Nanobody variants against a DUF1491 family protein: interface contacts and predicted binding

The target is a DUF1491 family protein from Rhodospirillales, and the chain modelled here may be only one domain of it: MDSVSWDEERIASHVWIMAGIRSSNQRGIPAMLRHRGEAMSGLLLLKIALLDGTARAYTQQRDLDGRLGWMGVPRDEALPEPEIEAYLERTLARDPDLWLVEVEDPQGRNPFAETALG

The binder is a nanobody (VHH), numbered sequentially along the chain, and the starting design reads: QVQLQESGGGLVQAGGSLRLSCTVSGRTSPIAPLGWFRQAAGKGREFVAAMIWVIGTTYHTDSVKGRFTISKDSAKNTMYLQMNSLKPEDTAVYYCAHWAPGVLRLRPSNVDNWGQGTQVTVSS

Modelled complex:
């Protein structure tokens, strides 16, 4: 793992991804790392299993200022879980540098979203 | 949104110590960094230290490594900057900062909330 230099304070992907996973689990929303990507710059695929046979998935996007956003994939809706899994499998095959995190939450909460401190 | 309230600034002699506090309230993300900048008279804001709250990863600018320590007390929702071996060059207004979630770089332009600032003056 590369250290951030004094003149270039960069946050590695593995740092913020693990923070999201830990926060989700601390709130009682199971989250797990399914695939480890490239530590410094790997982008995140997020699966949220809704526990009713469907799931949502998201790909990470960043705006011009580097702010994190999320785009629903393959579509912005809950889909049958096998369809989501097939999409994720194809996507990881094309880009193994991606990270894959799975969350189990019937409410579909994003573990990286803002929450009240507590 | 997040709210930041600083305390602990003051006058201290060179070689002394001081601990700054930043109480954090409201809503934030586990991937949003929290930390400190400082601004000496006539200069821009300079990064001092930051942390990722949940995971405990910390960052420090080279000029303060070994002397300043960032830490937290989760029960009090408070972040601290322990400043030891203070030098006159550390004199500045110190700002608590919250960066936008998931930023790649800890630049002032990526800060989405600032504290009010607290003056630290280190006399010779």
């Amino acid at each position: 793992m590369d250290s951030v230099s004094w003149d270039e304070e960069r946050i590695a992907s593995h740092v913020w991804i693990m923070a999201g996973i830990r926060s989700s689990n601390q709130r009682g929303i199971p989250a797990m790392l399914r695939h480890r990507g490239e530590a410094m710059s790997g982008l995140l695929l997020l699966k949220i299993a809704l526990l009713d046979g469907t799931a949502r998935a998201y790909t990470q996007q960043r705006d011009l200022d580097g702010r994190l956003g999320w785009m629903g994939v393959p579509r912005d809706e809950a889909l049958p879980e096998p369809e989501i899994e097939a999409y994720l499998e194809r996507t990881l095959a094309r880009d193994p540098d991606l990270w894959l995190v799975e969350v189990e939450d019937p409410q579909g909460r994003n573990p990286f979203a803002e929450t009240a401190l507590g | 949104q997040v709210q930041l309230q600083e305390s602990g600034g003051g006058l201290v002699q060179a070689g002394g110590s001081l601990r700054l506090s930043c109480t954090v309230s409201g809503r934030t993300s586990p991937i949003a960094p929290l930390g400190w900048f400082r601004q000496a008279a006539g200069k821009g804001r300079e990064f001092v230290a930051a942390m990722i709250w949940v995971i405990g990863t910390t960052y420090h600018t080279d000029s303060v490594k070994g002397r300043f320590t960032i830490s937290k007390d989760s029960a009090k929702n408070t972040m601290y900057l322990q400043m030891n071996s203070l030098k006159p060059e550390d004199t500045a207004v110190y700002y608590c900062a919250h960066w936008a979630p998931g930023v790649l770089r800890l630049r002032p332009s990526n800060v989405d909330n600032w504290g009010q600032g607290t003056q630290v003056t280190v006399s010779s």

All structures and binding outcomes described here come from computation, not from experiment. In the starting model, CDR1 runs along the target's C-terminal segment, Phe112 to Leu117, with Thr28 pairing backbone to backbone with target Thr115. Pro30 and Ile31 reach towards the target helices at Ser23 and Trp16. CDR2 lays Ile52, Val54, Ile55 and Thr57 against the helix from Val15 to Ser23. CDR3 pairs its backbone with target Glu9 and Ile11 through Leu106 and Leu104, and the backbone of Gly102 hydrogen-bonds to target Arg62. Each variant below is compared with the working design, meaning the best one so far.

The first variant is Ser29Asn. In the starting design, the Ser29 side chain hydrogen-bonds to the backbone of target Phe112 and rests against Glu114. The swap is predicted to be tolerated, with no real change in rank, and the working design stays as it is. Asn29 bonds to the backbone of Ala113 instead, while binder Arg27 loses its bond to the backbone of Glu114. One polar contact probably offsets the other.

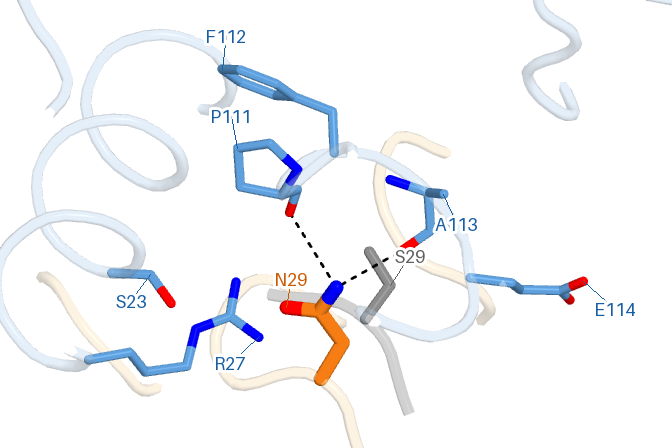
Close-up of Ser29Asn, with the old side chain in gray, the new one in orange and target residues including Phe112, Ala113 and Glu114 in blue. Here and below, any dashes link polar atoms that lie close in one sampled model; the text goes by what most predictions agree on, which may be fewer bonds.

Next comes Ile31Thr/Val103Ile. Ile31 sits against target Trp16 and Phe112, and Val103 makes only light contact with Ile11 and Arg62. By the model, this variant is much less likely to bind, and it is not carried forward. Its placement is too uncertain for new contacts to be read. A likely factor is the smaller, more polar Thr31 facing two aromatic residues, though the pair leaves the blame unassigned.

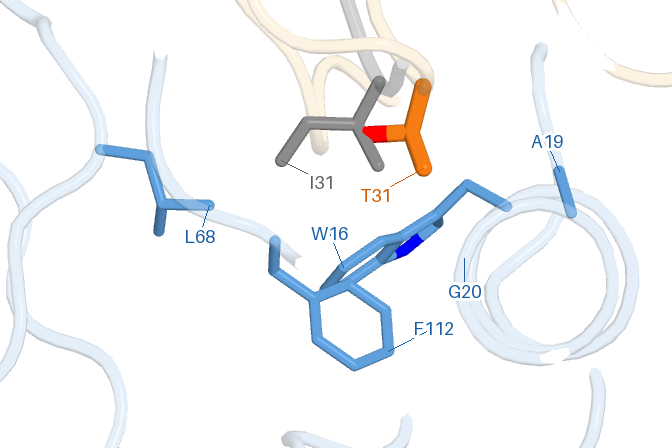
Close-up of Ile31Thr near target Trp16, Ala19, Gly20 and Phe112.

Tyr59Arg/Asp112Tyr changes two residues at the edge of the interface. Tyr59 lightly touches target Glu9, Arg10, Ile11 and Val15, and Asp112 lies near target Arg67. The variant ranks far worse, so the working design is kept. No reliable pose shows what replaces these contacts. The pair gives up an aromatic ring at 59 and a negative charge near Arg67, and either loss may matter.

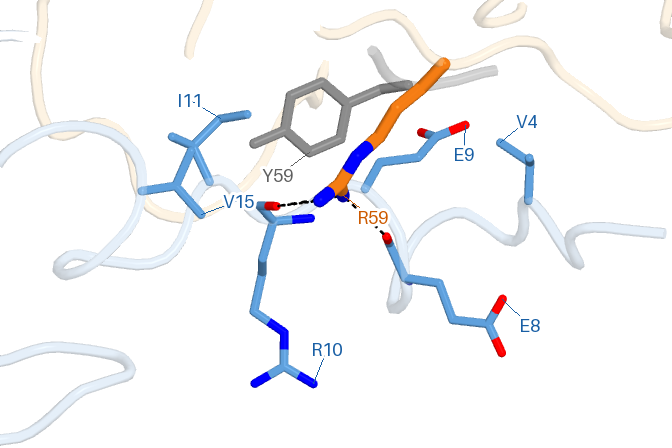
Close-up of Tyr59Arg near target Glu9, Arg10, Ile11 and Val15.

Tyr59Ser/Leu106Ile returns to position 59 and adds a CDR3 swap. Leu106 pairs its backbone with target Glu9 and covers Glu9 and Ile11 with its side chain. Predicted affinity falls, and the variant is set aside. The new side chains cannot be placed with confidence. Ser59 is too small to replace the tyrosine ring, which may explain part of the drop; the share due to Ile106 is unknown.

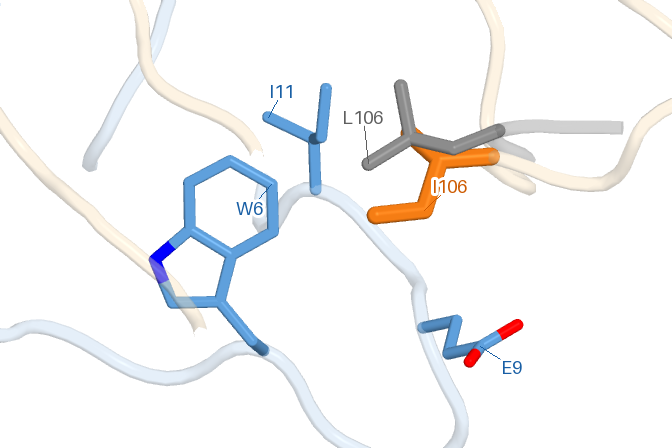
Close-up of Leu106Ile near target Trp6, Glu9 and Ile11.

In Pro30Asp/Gly56Asp, two acidic residues enter. Pro30 rests on target Ser23 and Phe112, whereas Gly56 has no lasting contact with the target. Together the swaps are predicted to be advantageous, and this variant becomes the working design. Asp30 now hydrogen-bonds to Ser23, a plausible gain over proline, which has no polar side chain. Asp56 still touches nothing steadily, so the contacts do not reveal its contribution. Around them, Ile31 reaches Gly20 and Ile52 reaches Ile11, while Ser29 loses its bond to Phe112.

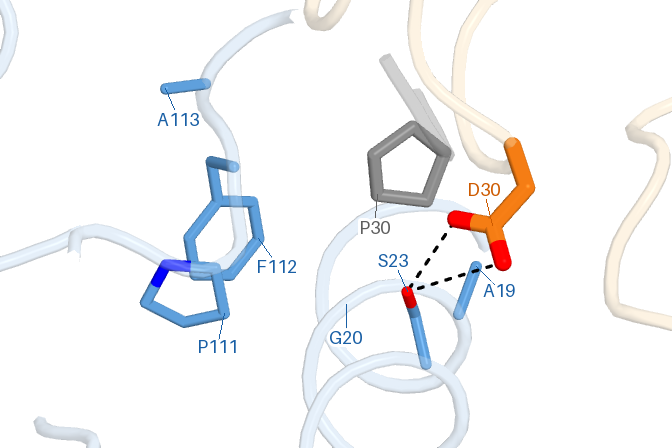
Close-up of Pro30Asp near target Ser23, Phe112 and Ala113.

Ser29Phe/Asp30His is built on that design. Ser29 now only grazes target Ala113 and Glu114, and Asp30 holds its hydrogen bond to Ser23. The variant is predicted to destabilize the complex strongly, and Ser29 and Asp30 are retained. The model settles on no dependable arrangement for the new residues. Bulk at 29 and the lost acid at 30 are both possible causes.

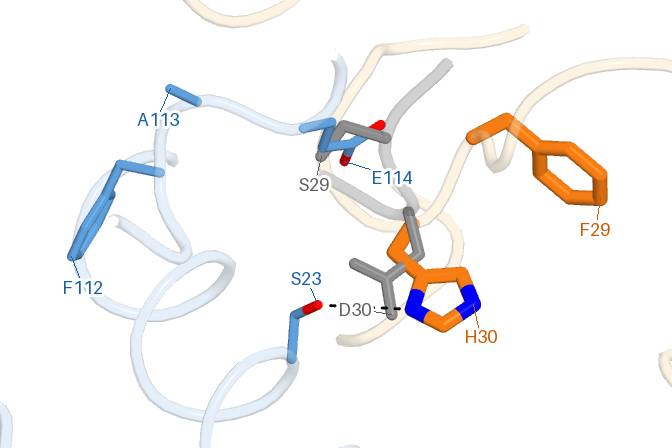
Close-up of Ser29Phe and Asp30His near target Ser23, Phe112, Ala113 and Glu114.

Ser29Asn is then tried again, this time beside Asp30 and Asp56, with Ser29 still making only light contact with Ala113 and Glu114. Here the single swap ranks better, and Asn29 is carried forward. Its side chain hydrogen-bonds to the backbone of Ala113 and lies against Glu114. Neighbouring Thr28 bonds to the backbone of Glu114 and pairs with Ala116. The longer amide probably reaches the C-terminal segment better than serine does, but the earlier neutral result shows that its value depends on the surrounding design.

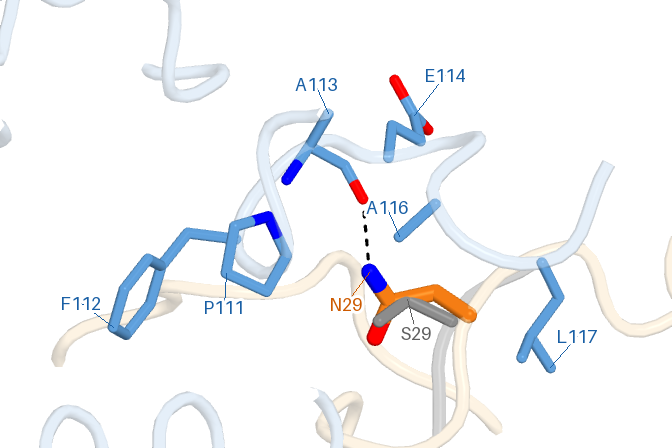
Close-up of Ser29Asn near target Pro111, Phe112, Ala113, Glu114, Ala116 and Leu117.

Asn29Tyr/Asp30Val replaces both of these polar residues. Besides the Asn29 contacts just described, Asp30 bonds to target Ser23, forms a salt bridge with target Arg27 and touches Leu117. By the model, binding becomes much less likely, and the working design stands. The new contacts are not resolved. Valine can neither form that salt bridge nor hydrogen-bond through its side chain, a probable part of the loss.

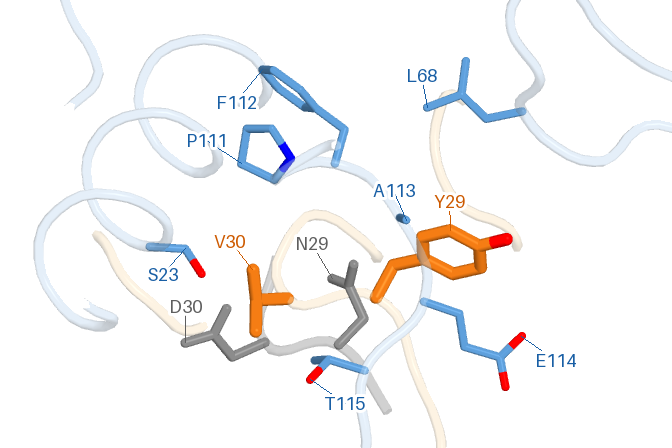
Close-up of Asn29Tyr and Asp30Val near target Ser23, Ala113, Glu114 and Thr115.

Asn29Tyr/Leu104Lys leaves Asp30 alone. Leu104 pairs its backbone with target Ile11 and lies on Arg62. The variant ranks worse and is dropped. Lys104 keeps the backbone pairing and adds hydrogen bonds to Ser13 and to the backbones of Ile11 and Met40, yet Tyr29 retains only Glu114, and Thr28 loses its contacts with Glu114, Thr115 and Ala116. The weakened grip on the C-terminal segment probably outweighs the bonds gained by lysine.

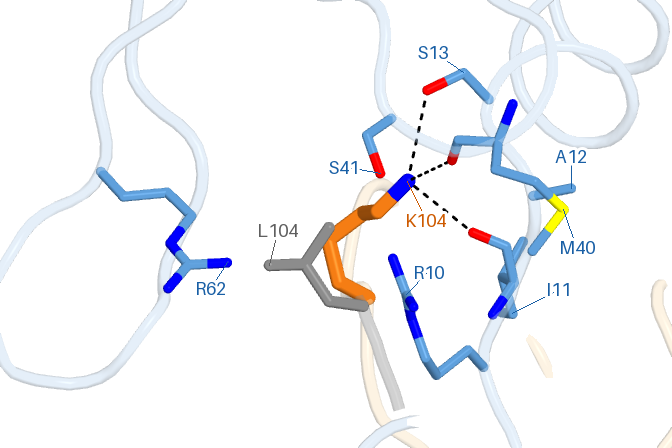
Close-up of Leu104Lys near target Ile11, Ser13, Met40 and Arg62.

Ile31Pro/Pro33Asp alters the nonpolar part of CDR1. Ile31 lies among target Trp16, Ala19, Gly20 and Phe112, and Pro33 lightly touches Ile11. Predicted affinity falls sharply, leaving the working design unchanged. No trustworthy pose emerges. Asp33 would put a charge beside nonpolar Ile11, a likely penalty, but the effect of Pro31 cannot be separated from it.

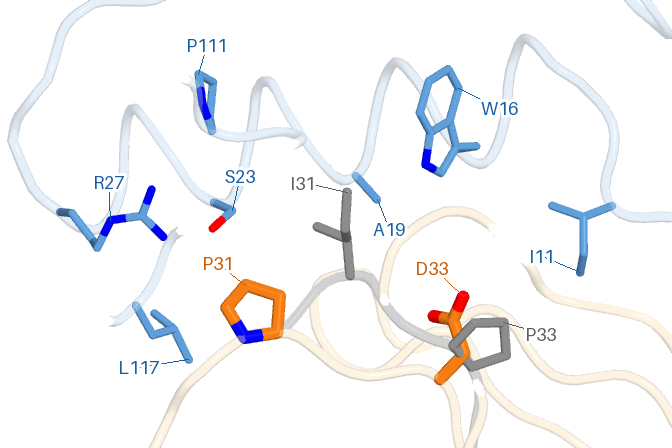
Close-up of Ile31Pro and Pro33Asp, laid onto the earlier design's pose, near target Ile11, Trp16 and Ala19.

Asp30Thr/Thr57Gly pairs a CDR1 swap with one in CDR2. Asp30 has its contacts with target Ser23, Arg27 and Leu117, and Thr57 rests on Val15. The model predicts a severely damaging change, and neither swap is kept. How the variant would sit is unclear. Threonine can hydrogen-bond but has no charge for Arg27, while glycine offers no side chain to cover Val15; either may contribute.

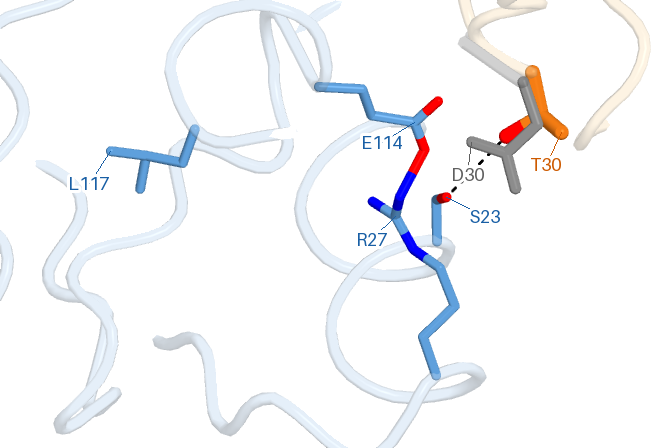
Close-up of Asp30Thr near target Ser23, Arg27, Glu114 and Leu117.

Asp30Tyr/Gly102Ile again removes the acid, and also fills the glycine position whose backbone hydrogen-bonds to target Arg62. This variant is far less likely to bind, by the model, and the working design remains in place. Its contacts cannot be read reliably. Loss of the negative charge at 30 and added bulk at 102 are both candidates.

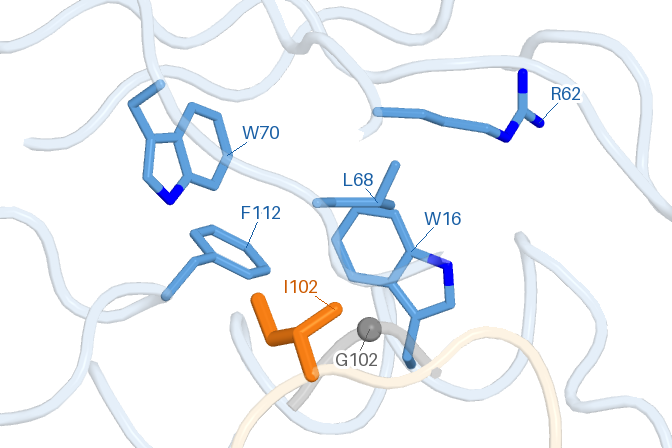
Close-up of Gly102Ile near target Trp16, Arg62, Leu68, Trp70 and Phe112.

Ile55Val is a single, conservative swap in CDR2, where Ile55 covers target Val15, Ala19 and Arg22. The two versions rank about level, so isoleucine stays. Val55 keeps Ala19 but gives up Val15 and Arg22. Its similar nonpolar character probably explains why the shorter side chain is tolerated.

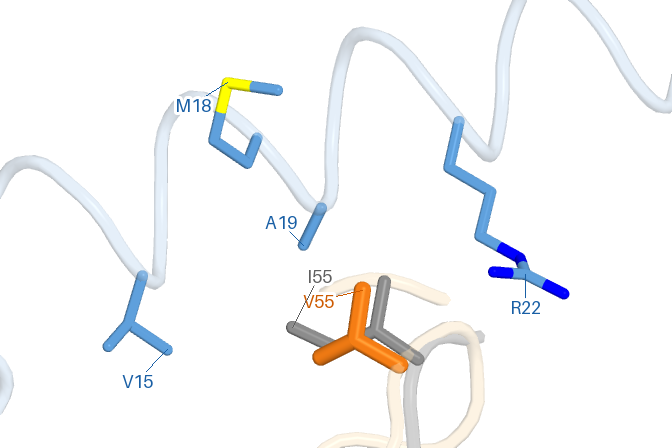
Close-up of Ile55Val near target Val15, Met18, Ala19 and Arg22.

Pro101Val/Leu104Glu changes CDR3, where Pro101 touches target Glu114 and Leu104 pairs with Ile11 and lies on Arg62. The pair is predicted to stabilize the complex, and it becomes the working design. Glu104 keeps both earlier contacts and adds a salt bridge to Arg62, the likeliest source of the gain. Val101 still touches Glu114, so its own effect is unclear. The gain comes even though Asp30 loses its salt bridge with target Arg27.

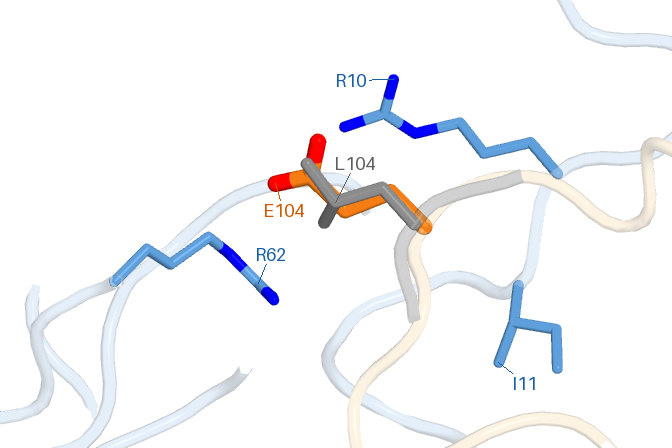
Close-up of Leu104Glu near target Arg10, Ile11 and Arg62.

Asp30Ser/Gly102Asn tests both positions in the new setting. Asp30 bonds to target Ser23 and touches Leu117, and the backbone of Gly102 bonds to Arg62. The variant ranks far worse and goes no further. Ser30 keeps the Ser23 bond but leaves Leu117. Asn102 gains Leu68 and a bond to the backbone of Phe112, but the bond to Arg62 is gone. That lost bond may matter, though the visible contacts hardly explain so large a drop.

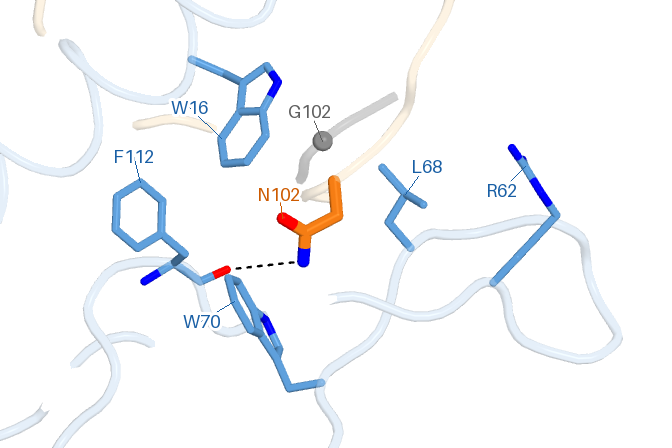
Close-up of Gly102Asn near target Trp16, Arg62, Leu68, Trp70 and Phe112.

Ile31Phe/Pro33Arg revisits the nonpolar part of CDR1, with Ile31 against target Ala19, Gly20 and Phe112 and Pro33 against Ile11. The complex is predicted to be strongly destabilized, and the working design is retained. No new contacts can be assigned. Phenylalanine may be too large for the space isoleucine fills, and arginine brings a charge to Ile11; the pair does not separate these effects.

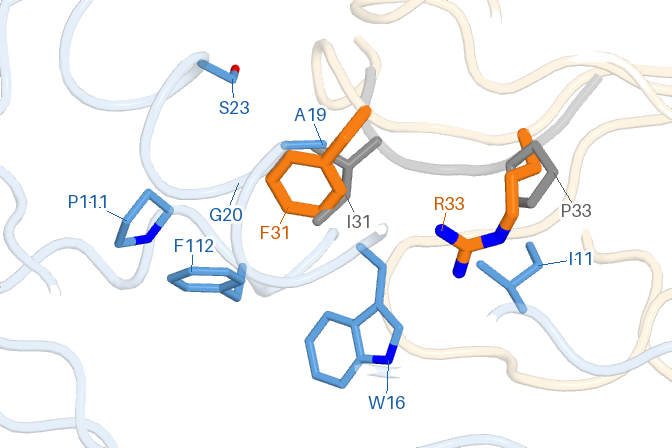
Close-up of Ile31Phe and Pro33Arg near target Ile11, Ala19, Gly20 and Phe112.

The best design overall is therefore the one carrying Ser29Asn/Pro30Asp/Gly56Asp/Pro101Val/Leu104Glu, which the model ranks far above the start: QVQLQESGGGLVQAGGSLRLSCTVSGRTNDIAPLGWFRQAAGKGREFVAAMIWVIDTTYHTDSVKGRFTISKDSAKNTMYLQMNSLKPEDTAVYYCAHWAVGVERLRPSNVDNWGQGTQVTVSS

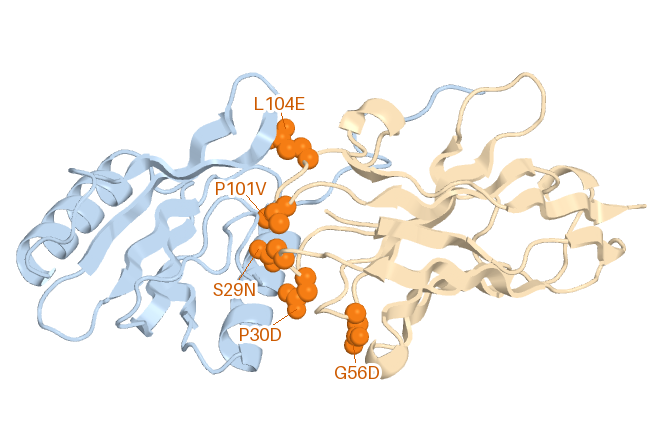
The whole final complex, with the target in pale blue, the binder in pale orange and the side chains that differ from the start as orange spheres.

The predictions favor a binder that combines polar contacts along the target's C-terminal segment with a compact nonpolar patch on its helices. At 29, a modest polar side chain suits the backbone around Ala113. Asparagine helps once Asp30 and Asp56 are present, whereas both variants with an aromatic residue there rank lower, always alongside a second swap. At 30, aspartate is the residue to keep: His, Val, Thr, Tyr and Ser all appear in much poorer variants, though never alone.

Ile31 and Pro33 are best left nonpolar and close to their present size, facing Ala19, Gly20, Phe112 and Ile11. Position 55 needs a nonpolar side chain but accepts valine as readily as isoleucine. Tyr59 appears worth keeping, since both replacements accompany a drop.

In CDR3, Gly102 is best left without a side chain, and an acid at 104 suits target Arg62. Lysine at 104 appears only in a poorer variant, together with Asn29Tyr. The backbone pairing of 104 and 106 with Ile11 and Glu9 should be preserved. The things to avoid are charge against Ile11, bulk at 29 or 102, and loss of the acid at 30. Because most of these swaps came in pairs, single changes at 30, 31, 33, 59 and 102 would be the clearest next test.